Exploring a minibinder for ribonuclease P protein component 1

The target is ribonuclease P protein component 1 from an unclassified Candidatus Bathyarchaeota archaeon: MTPVTAENINRHELIGLNARVSGGNNKSQKKIKGSIVAETRNTLTLSNGKKEKTVSKGEASFIFNLGGTLVEVKGKTLIGRPEDRVKKKSKRDW

The starting binder is a 93-residue miniprotein: SLYLLLKRIKKETKKKFKKAKSEKELKKIAKEAAEKLREEFRKRGIDKPVREKFKPGENNYVLFFYAGDRYLMHVLRFKESGNVVGHINLYVD

The two are predicted to dock like this:
Amino acid sequence: MTPVTAENINRHELIGLNARVSGGNNKSQKKIKGSIVAETRNTLTLSNGKKEKTVSKGEASFIFNLGGTLVEVKGKTLIGRPEDRVKKKSKRDW
Amino acid sequence: SLYLLLKRIKKETKKKFKKAKSEKELKKIAKEAAEKLREEFRKRGIDKPVREKFKPGENNYVLFFYAGDRYLMHVLRFKESGNVVGHINLYVD
Repeated sequence: MTPVTAENINRHELIGLNARVSGGNNKSQKKIKGSIVAETRNTLTLSNGKKEKTVSKGEASFIFNLGGTLVEVKGKTLIGRPEDRVKKKSKRDW
Repeated sequence: SLYLLLKRIKKETKKKFKKAKSEKELKKIAKEAAEKLREEFRKRGIDKPVREKFKPGENNYVLFFYAGDRYLMHVLRFKESGNVVGHINLYVD
């Protein structure tokens, strides 16, 4: 897997990355931060190791901390099945 | 079913990840889990190579499993708390 950067984050695996919610329609979500522990088509789940919070991609922005470099991403750009969003092919063949 | 196999492997791996005392031990657990999954694929006639990817990070360790290029599941351990979570791809059917 290519190292994650500001240029490829929209097409990169997000699980394990550190992030926080930086904006969105739901102001109660602005303090959510942690590691990305799950992803669906429409959501990301962040956890600090004790609590998990699931946030709608389409209604939020996220700041990812990539080894000290902060990258802000509009969640709408992350919508999609993880397999489809990452450039690697995703198909069922068994 | 493949989902039930993955659920069992996930449960076993989470228990071992929780008890591990080092990154070296986590890597060993990852390889063992992948070999177990390969054997189960062979028994079921699934002709796809199992790949594991162990990714150390700043705040966590993540173990991914794939069949060929298809993501199957992951297990994540937090470095500070030692807590372990795991998730199976909703679309593995």

The site spans the target's loop residues E13 and I15, the strand segments G16 to N18 and S35 to T40, the stretch from S47 to E52, and the start of a helix at P82 and E83. The binder meets it with its strands and loops. Every structure and binding effect here is a model prediction, not an experimental finding. Each variant is compared with the working design, the best one so far.

1. Q: Is binding to the target preserved in the K48N+R70P variant? A: No, it's predicted to be greatly reduced, and the model cannot place the binder reliably. Binder K48, in a loop, has no steady target contact, and R70, in strand 3, only grazes target E83. Proline lacks the backbone NH that strands use for pairing, so it may distort the sheet, though the two substitutions aren't tested separately.

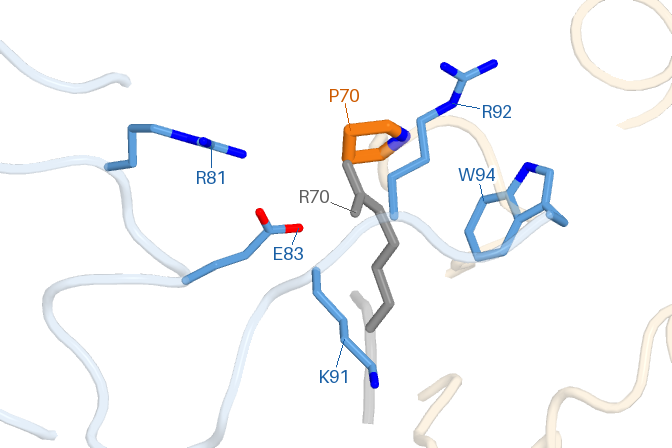
R70P laid onto the earlier design's pose near target R81, E83, K91, R92 and W94, with the old side chain gray, the new one orange and target residues blue. In every panel, a dashed line is a polar contact in that particular model; the text goes by what most predictions agree on, which may be fewer bonds.

2. Q: What happens to affinity when L2D+N60S is introduced? A: Predicted affinity falls sharply, leaving no dependable pose. Binder L2, in helix 1, makes no lasting target contact, but N60, in strand 2, hydrogen-bonds to target S35 and the G16 backbone. Serine may be too short to bridge them, although L2D could also contribute.

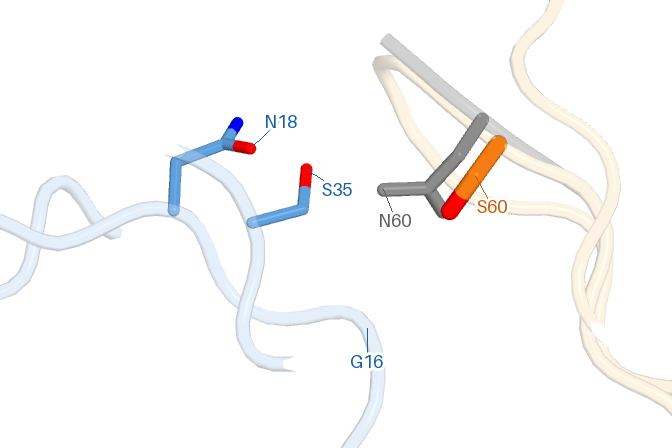
N60S with target G16, N18 and S35.

3. Q: Briefly: F78T and binding? A: Impairs it badly in the prediction, with no clear docking position. The binder's F78 ring, in strand 3, rests against target S35, V37 and S47 through G49. Small, branched threonine probably cannot cover so broad a patch.

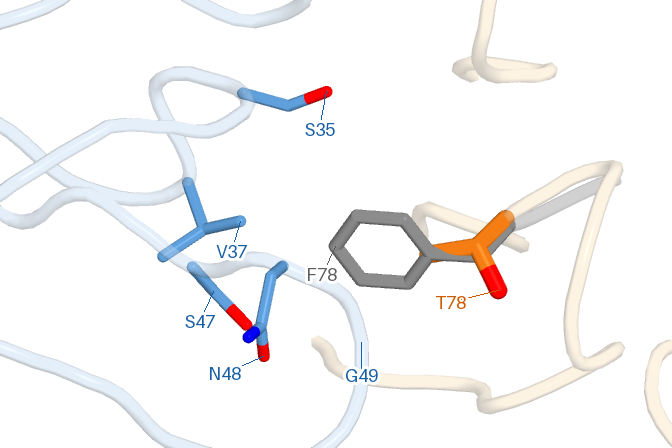
F78T laid onto the earlier design's pose, with target S35, V37, S47, N48 and G49.

4. Q: Would the E58D+V62L variant bind more weakly than the working design, or more strongly? A: More weakly, the model says. Binder loop residue 58 trades a glancing touch on target N18 for one on G67. In strand 2, L62 leans on target I15, which valine only brushed, and binder R70 gains a salt bridge to E83. But binder N59 and N60 lose their packing against N18 and G16, so the extra bulk may be nudging its neighbours away.

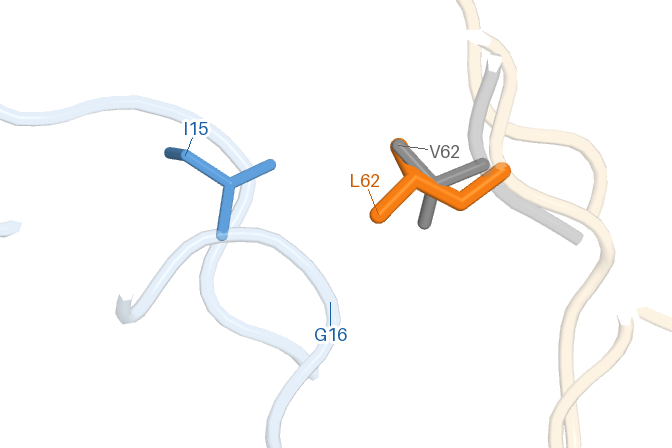
V62L with target I15 and G16.

5. Q: Is it true that V62A would leave binding unaffected? A: No, predicted binding drops steeply and the pose becomes uncertain. The valine's light contact with target I15 and G16 hardly explains this. Valine favors strands more than alanine does, so it may help shape the binder's sheet.

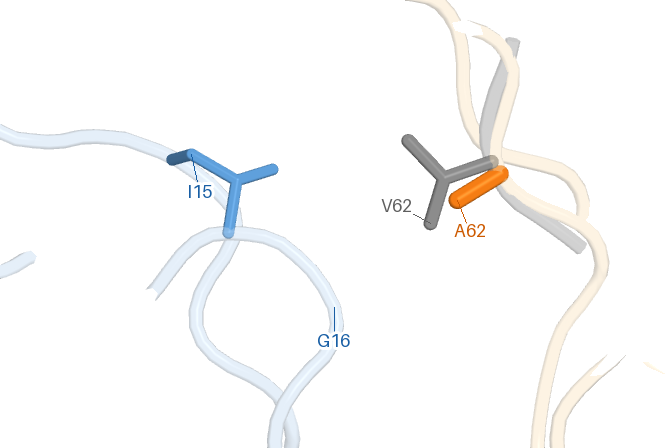
V62A with target I15 and G16.

6. Q: Is binding preserved in the E58Q+F78D variant? A: No, the model expects a large loss and finds no convincing pose. Binder E58 only skims target N18, whereas F78D swaps a broad ring for a short, charged group beside target V37. Given F78T, losing the ring is the likelier cause.

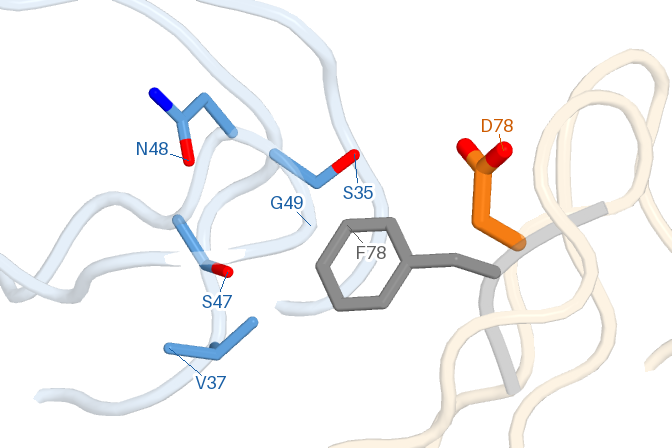
F78D with target S35, V37, S47, N48 and G49.

7. Q: What happens to affinity with L2M+F64A? A: Computed affinity falls. Binder position 2 stays off the interface. F64, in strand 2, lies against target E13 and I15, and alanine keeps neither contact. Binder K53 and Y66 pick up polar interactions with E13 and V62 settles against I15, while N59 loses its packing with N18. The gains apparently don't replace the ring.

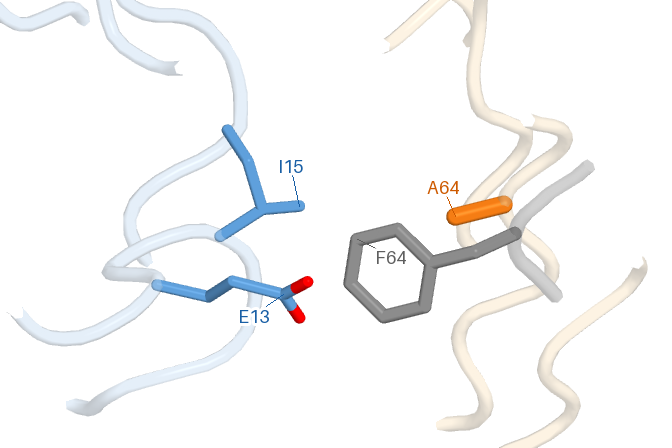
F64A with target E13 and I15.

8. Q: Briefly: N89D and binding? A: Impairs it, by the model's estimate. Binder loop residue N89 hydrogen-bonds to target E83. Aspartate has nearly the same shape, but it cannot donate that bond and sets one negative charge beside another, which likely explains the loss.

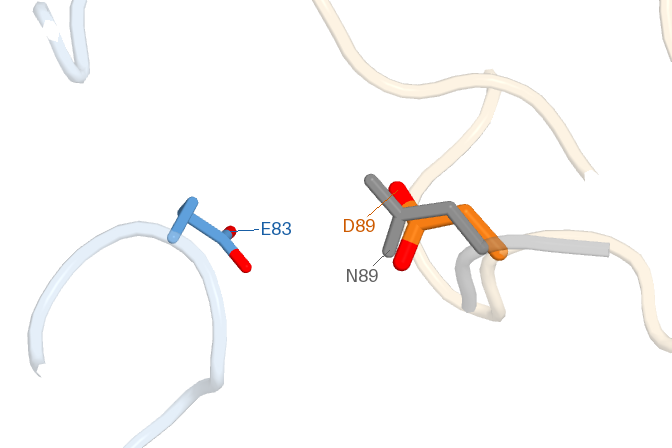
N89D with target E83.

9. Q: Would N59D+F64M bind more weakly or more strongly? A: Much more weakly, the model suggests, with no settled pose. Binder loop residue N59 touches and hydrogen-bonds to target N18, and aspartate removes its donor group. Methionine keeps position 64 hydrophobic but offers target E13 and I15 no flat ring. Either change could be responsible.

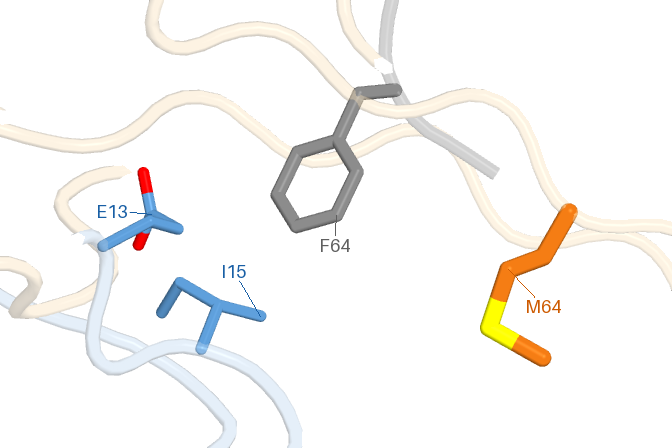
F64M laid onto the earlier design's pose, with target E13 and I15.

10. Q: Is it true that N60Q would leave binding unaffected? A: No, binding is predicted to drop heavily, and the binder's placement becomes unreliable. Glutamine keeps the amide but holds it one carbon farther out. Together with the serine variant, this suggests that bonding to both target G16 and S35 takes asparagine's exact reach.

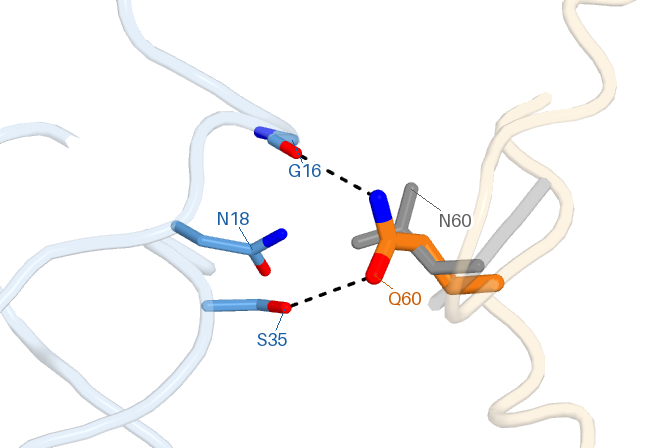
N60Q with target G16, N18 and S35.

11. Q: Is binding preserved in the A67V variant? A: Preserved and improved in the prediction, so this becomes the working design. Neither residue at this strand 2 position holds a target contact. Binder V62 now meets target I15, while N59's packing with N18 and N89's bond to E83 drop out. These shifts don't explain the gain, but valine may steady the strand.

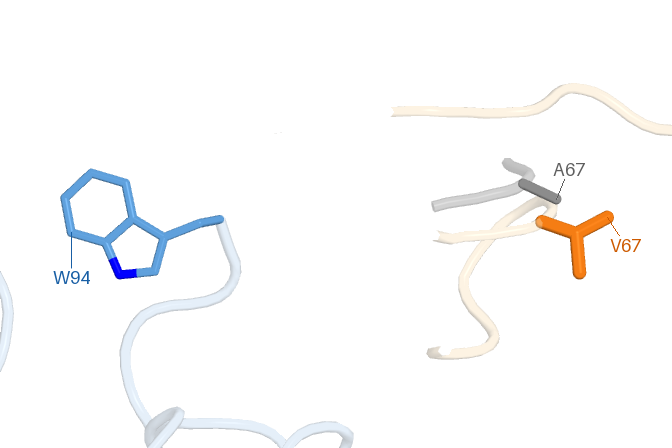
A67V with target W94.

12. Q: What happens to affinity when K53R is introduced? A: Predicted affinity rises, and R53 is carried forward. In the working design, this strand 1 lysine has no steady hold on the target. Arginine keeps the charge and reaches target M1, while binder K55 gains a hydrogen bond to the I15 backbone. Both may help secure this edge of the interface.

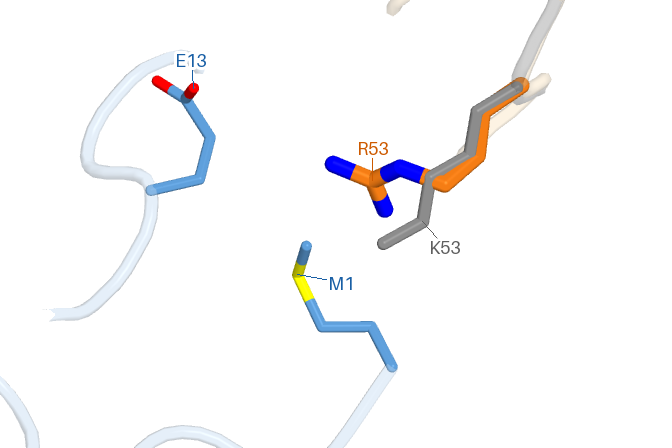
K53R with target M1 and E13.

13. Q: Briefly: L76A and binding? A: Impairs it severely in the model, which no longer settles on a pose. Binder L76, in strand 3, sits against target V37. Trimming it to a methyl group probably opens a gap in the hydrophobic packing next to F78.

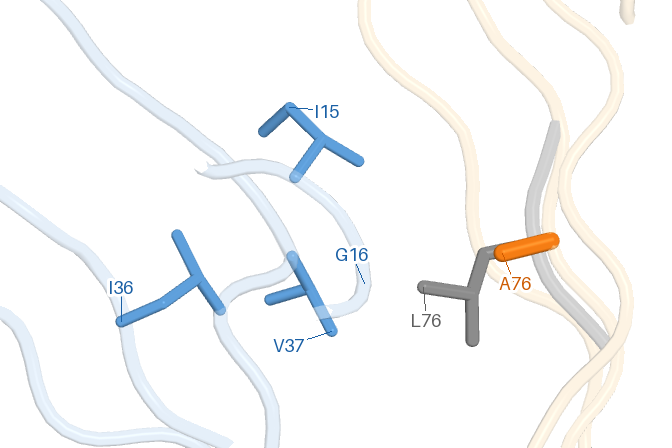
L76A laid onto the earlier design's pose, with target I15, G16, I36 and V37.

14. Q: Would the F78G variant bind more weakly or more strongly? A: Far more weakly is the prediction, again without a trustworthy pose. Glycine leaves no side chain to cover target S35, V37 and S47 through G49, and it may loosen the strand too. Every replacement tried here removes the large hydrophobic surface that this patch seems to need.

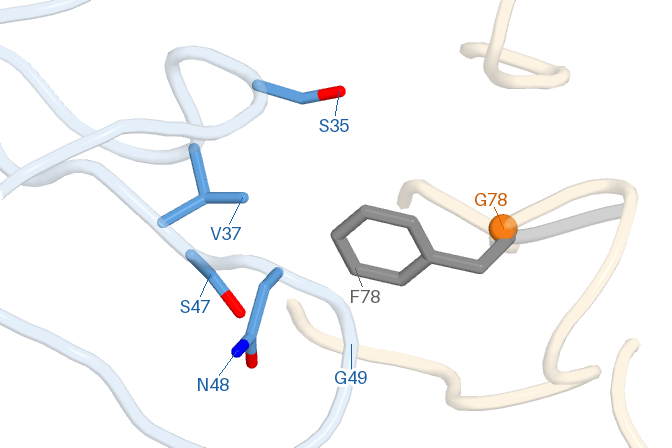
F78G laid onto the earlier design's pose, with target S35, V37, S47, N48 and G49.

15. Q: Is it true that H74N+L90K would leave binding unaffected? A: No, predicted binding rises, and both substitutions join the working design. In strand 3, N74 keeps histidine's contact with target I15 and its hydrogen bond to the V37 backbone. In the loop, K90 touches target T40 as leucine did. Elsewhere, binder Y71 reaches I15, and H87 meets V37 and bonds to E52, while K55's bond and some packing by N60 and V62 are lost. The gain may come from this resettling, and neither substitution can take sole credit.

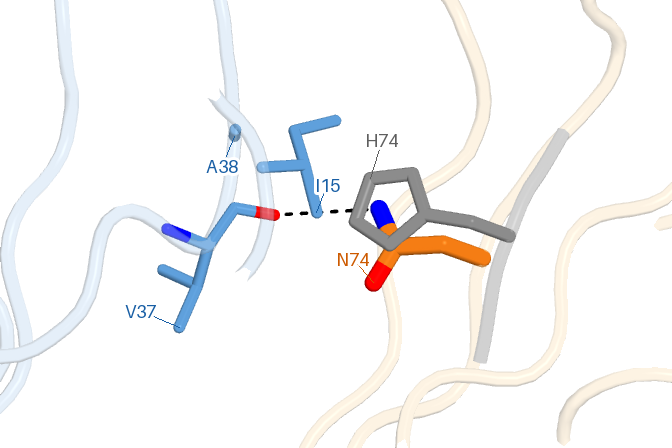
H74N with target I15, V37 and A38.

16. Q: Is binding preserved in the N89Y variant? A: No, it's predicted to be much reduced. Binder N89, which bonds to target E83 again in the working design, gives way to a ring that only grazes I15 and V37 through E39. Binder N60 and V62 regain some packing, but N59 loses its bonds to N18 and S35, Y71 leaves I15, and R70 approaches the like-charged target R81. The bulky ring seems to shift the whole interface.

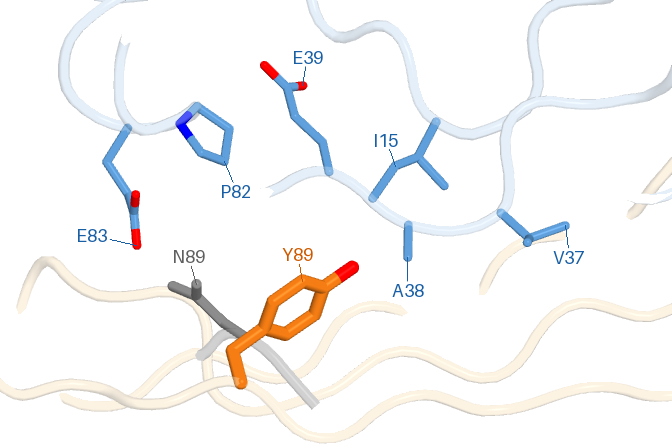
N89Y with target I15, V37, A38, E39, P82 and E83.

17. Q: What happens to affinity with R53H? A: Modelled affinity holds about steady, and the working design keeps R53. The shorter histidine only brushes target M1, so close packing there appears dispensable and may not be the whole reason K53R helped.

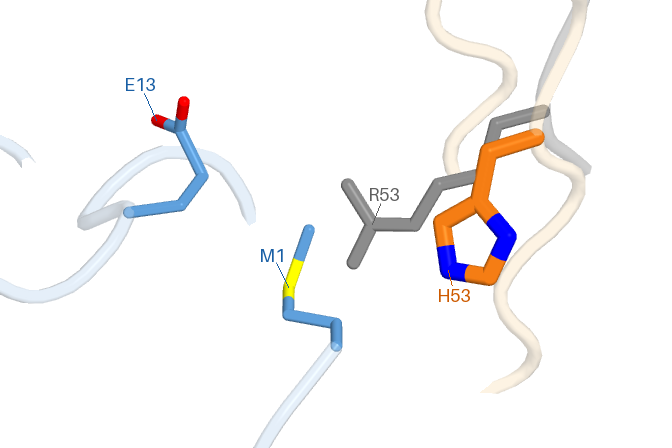
R53H with target M1 and E13.

18. Q: Briefly: H87Q and binding? A: Impairs it greatly, according to the model. Binder H87, in strand 4, lies against target V37 and A38 and hydrogen-bonds to E52. Glutamine keeps only A38 and bonds to the E39 backbone instead. Binder L76 regains contact with V37, but N74 loses its backbone bond, Y71 leaves I15 and K90 leaves T40. The rigid ring probably helps hold these residues in register.

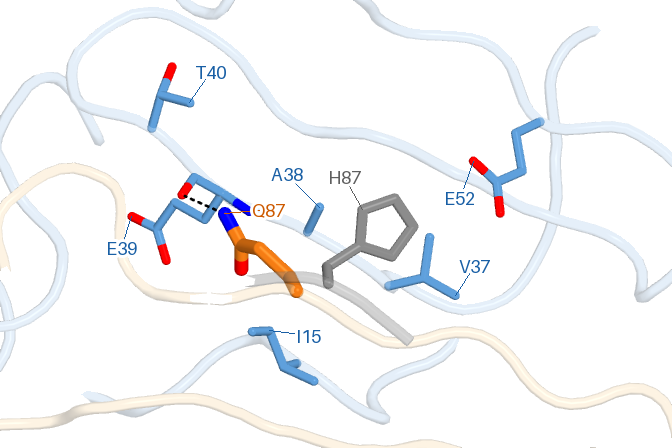
H87Q with target I15, V37, A38, E39, T40 and E52.

The best design overall carries K53R+A67V+H74N+L90K and is predicted to bind far better than the start, with a confidently modelled interface: SLYLLLKRIKKETKKKFKKAKSEKELKKIAKEAAEKLREEFRKRGIDKPVRERFKPGENNYVLFFYVGDRYLMNVLRFKESGNVVGHINKYVD

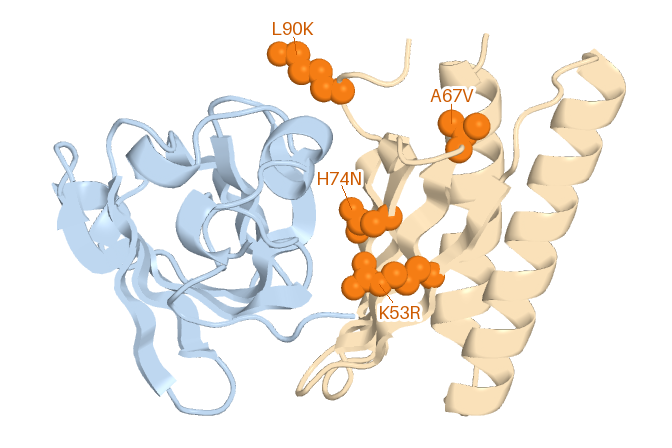
The final complex, with the target pale blue, the binder pale orange and side chains that differ from the start as orange spheres.

So what does this target want? The predictions favor hydrophobic cover around its V37 and I15. That means binder F78 over the patch from S35 and V37 to G49, with L76 beside it, and probably F64 against E13 and I15. Around these, they favor closely fitted polar groups: N60 for target S35 and the G16 backbone, H87 for E52 and the V37 surface, and neutral N89 for E83. Binder N59 and N74 add hydrogen bonds, though neither position is varied alone.

The predictions also favor valine at binder positions 62 and 67, perhaps for strand support, and arginine or histidine at 53. They argue against shrinking the hydrophobic side chains, changing the reach of N60, replacing the H87 ring with glutamine, and putting an acid or a bulky ring at 89. Proline at 70 is suspect too.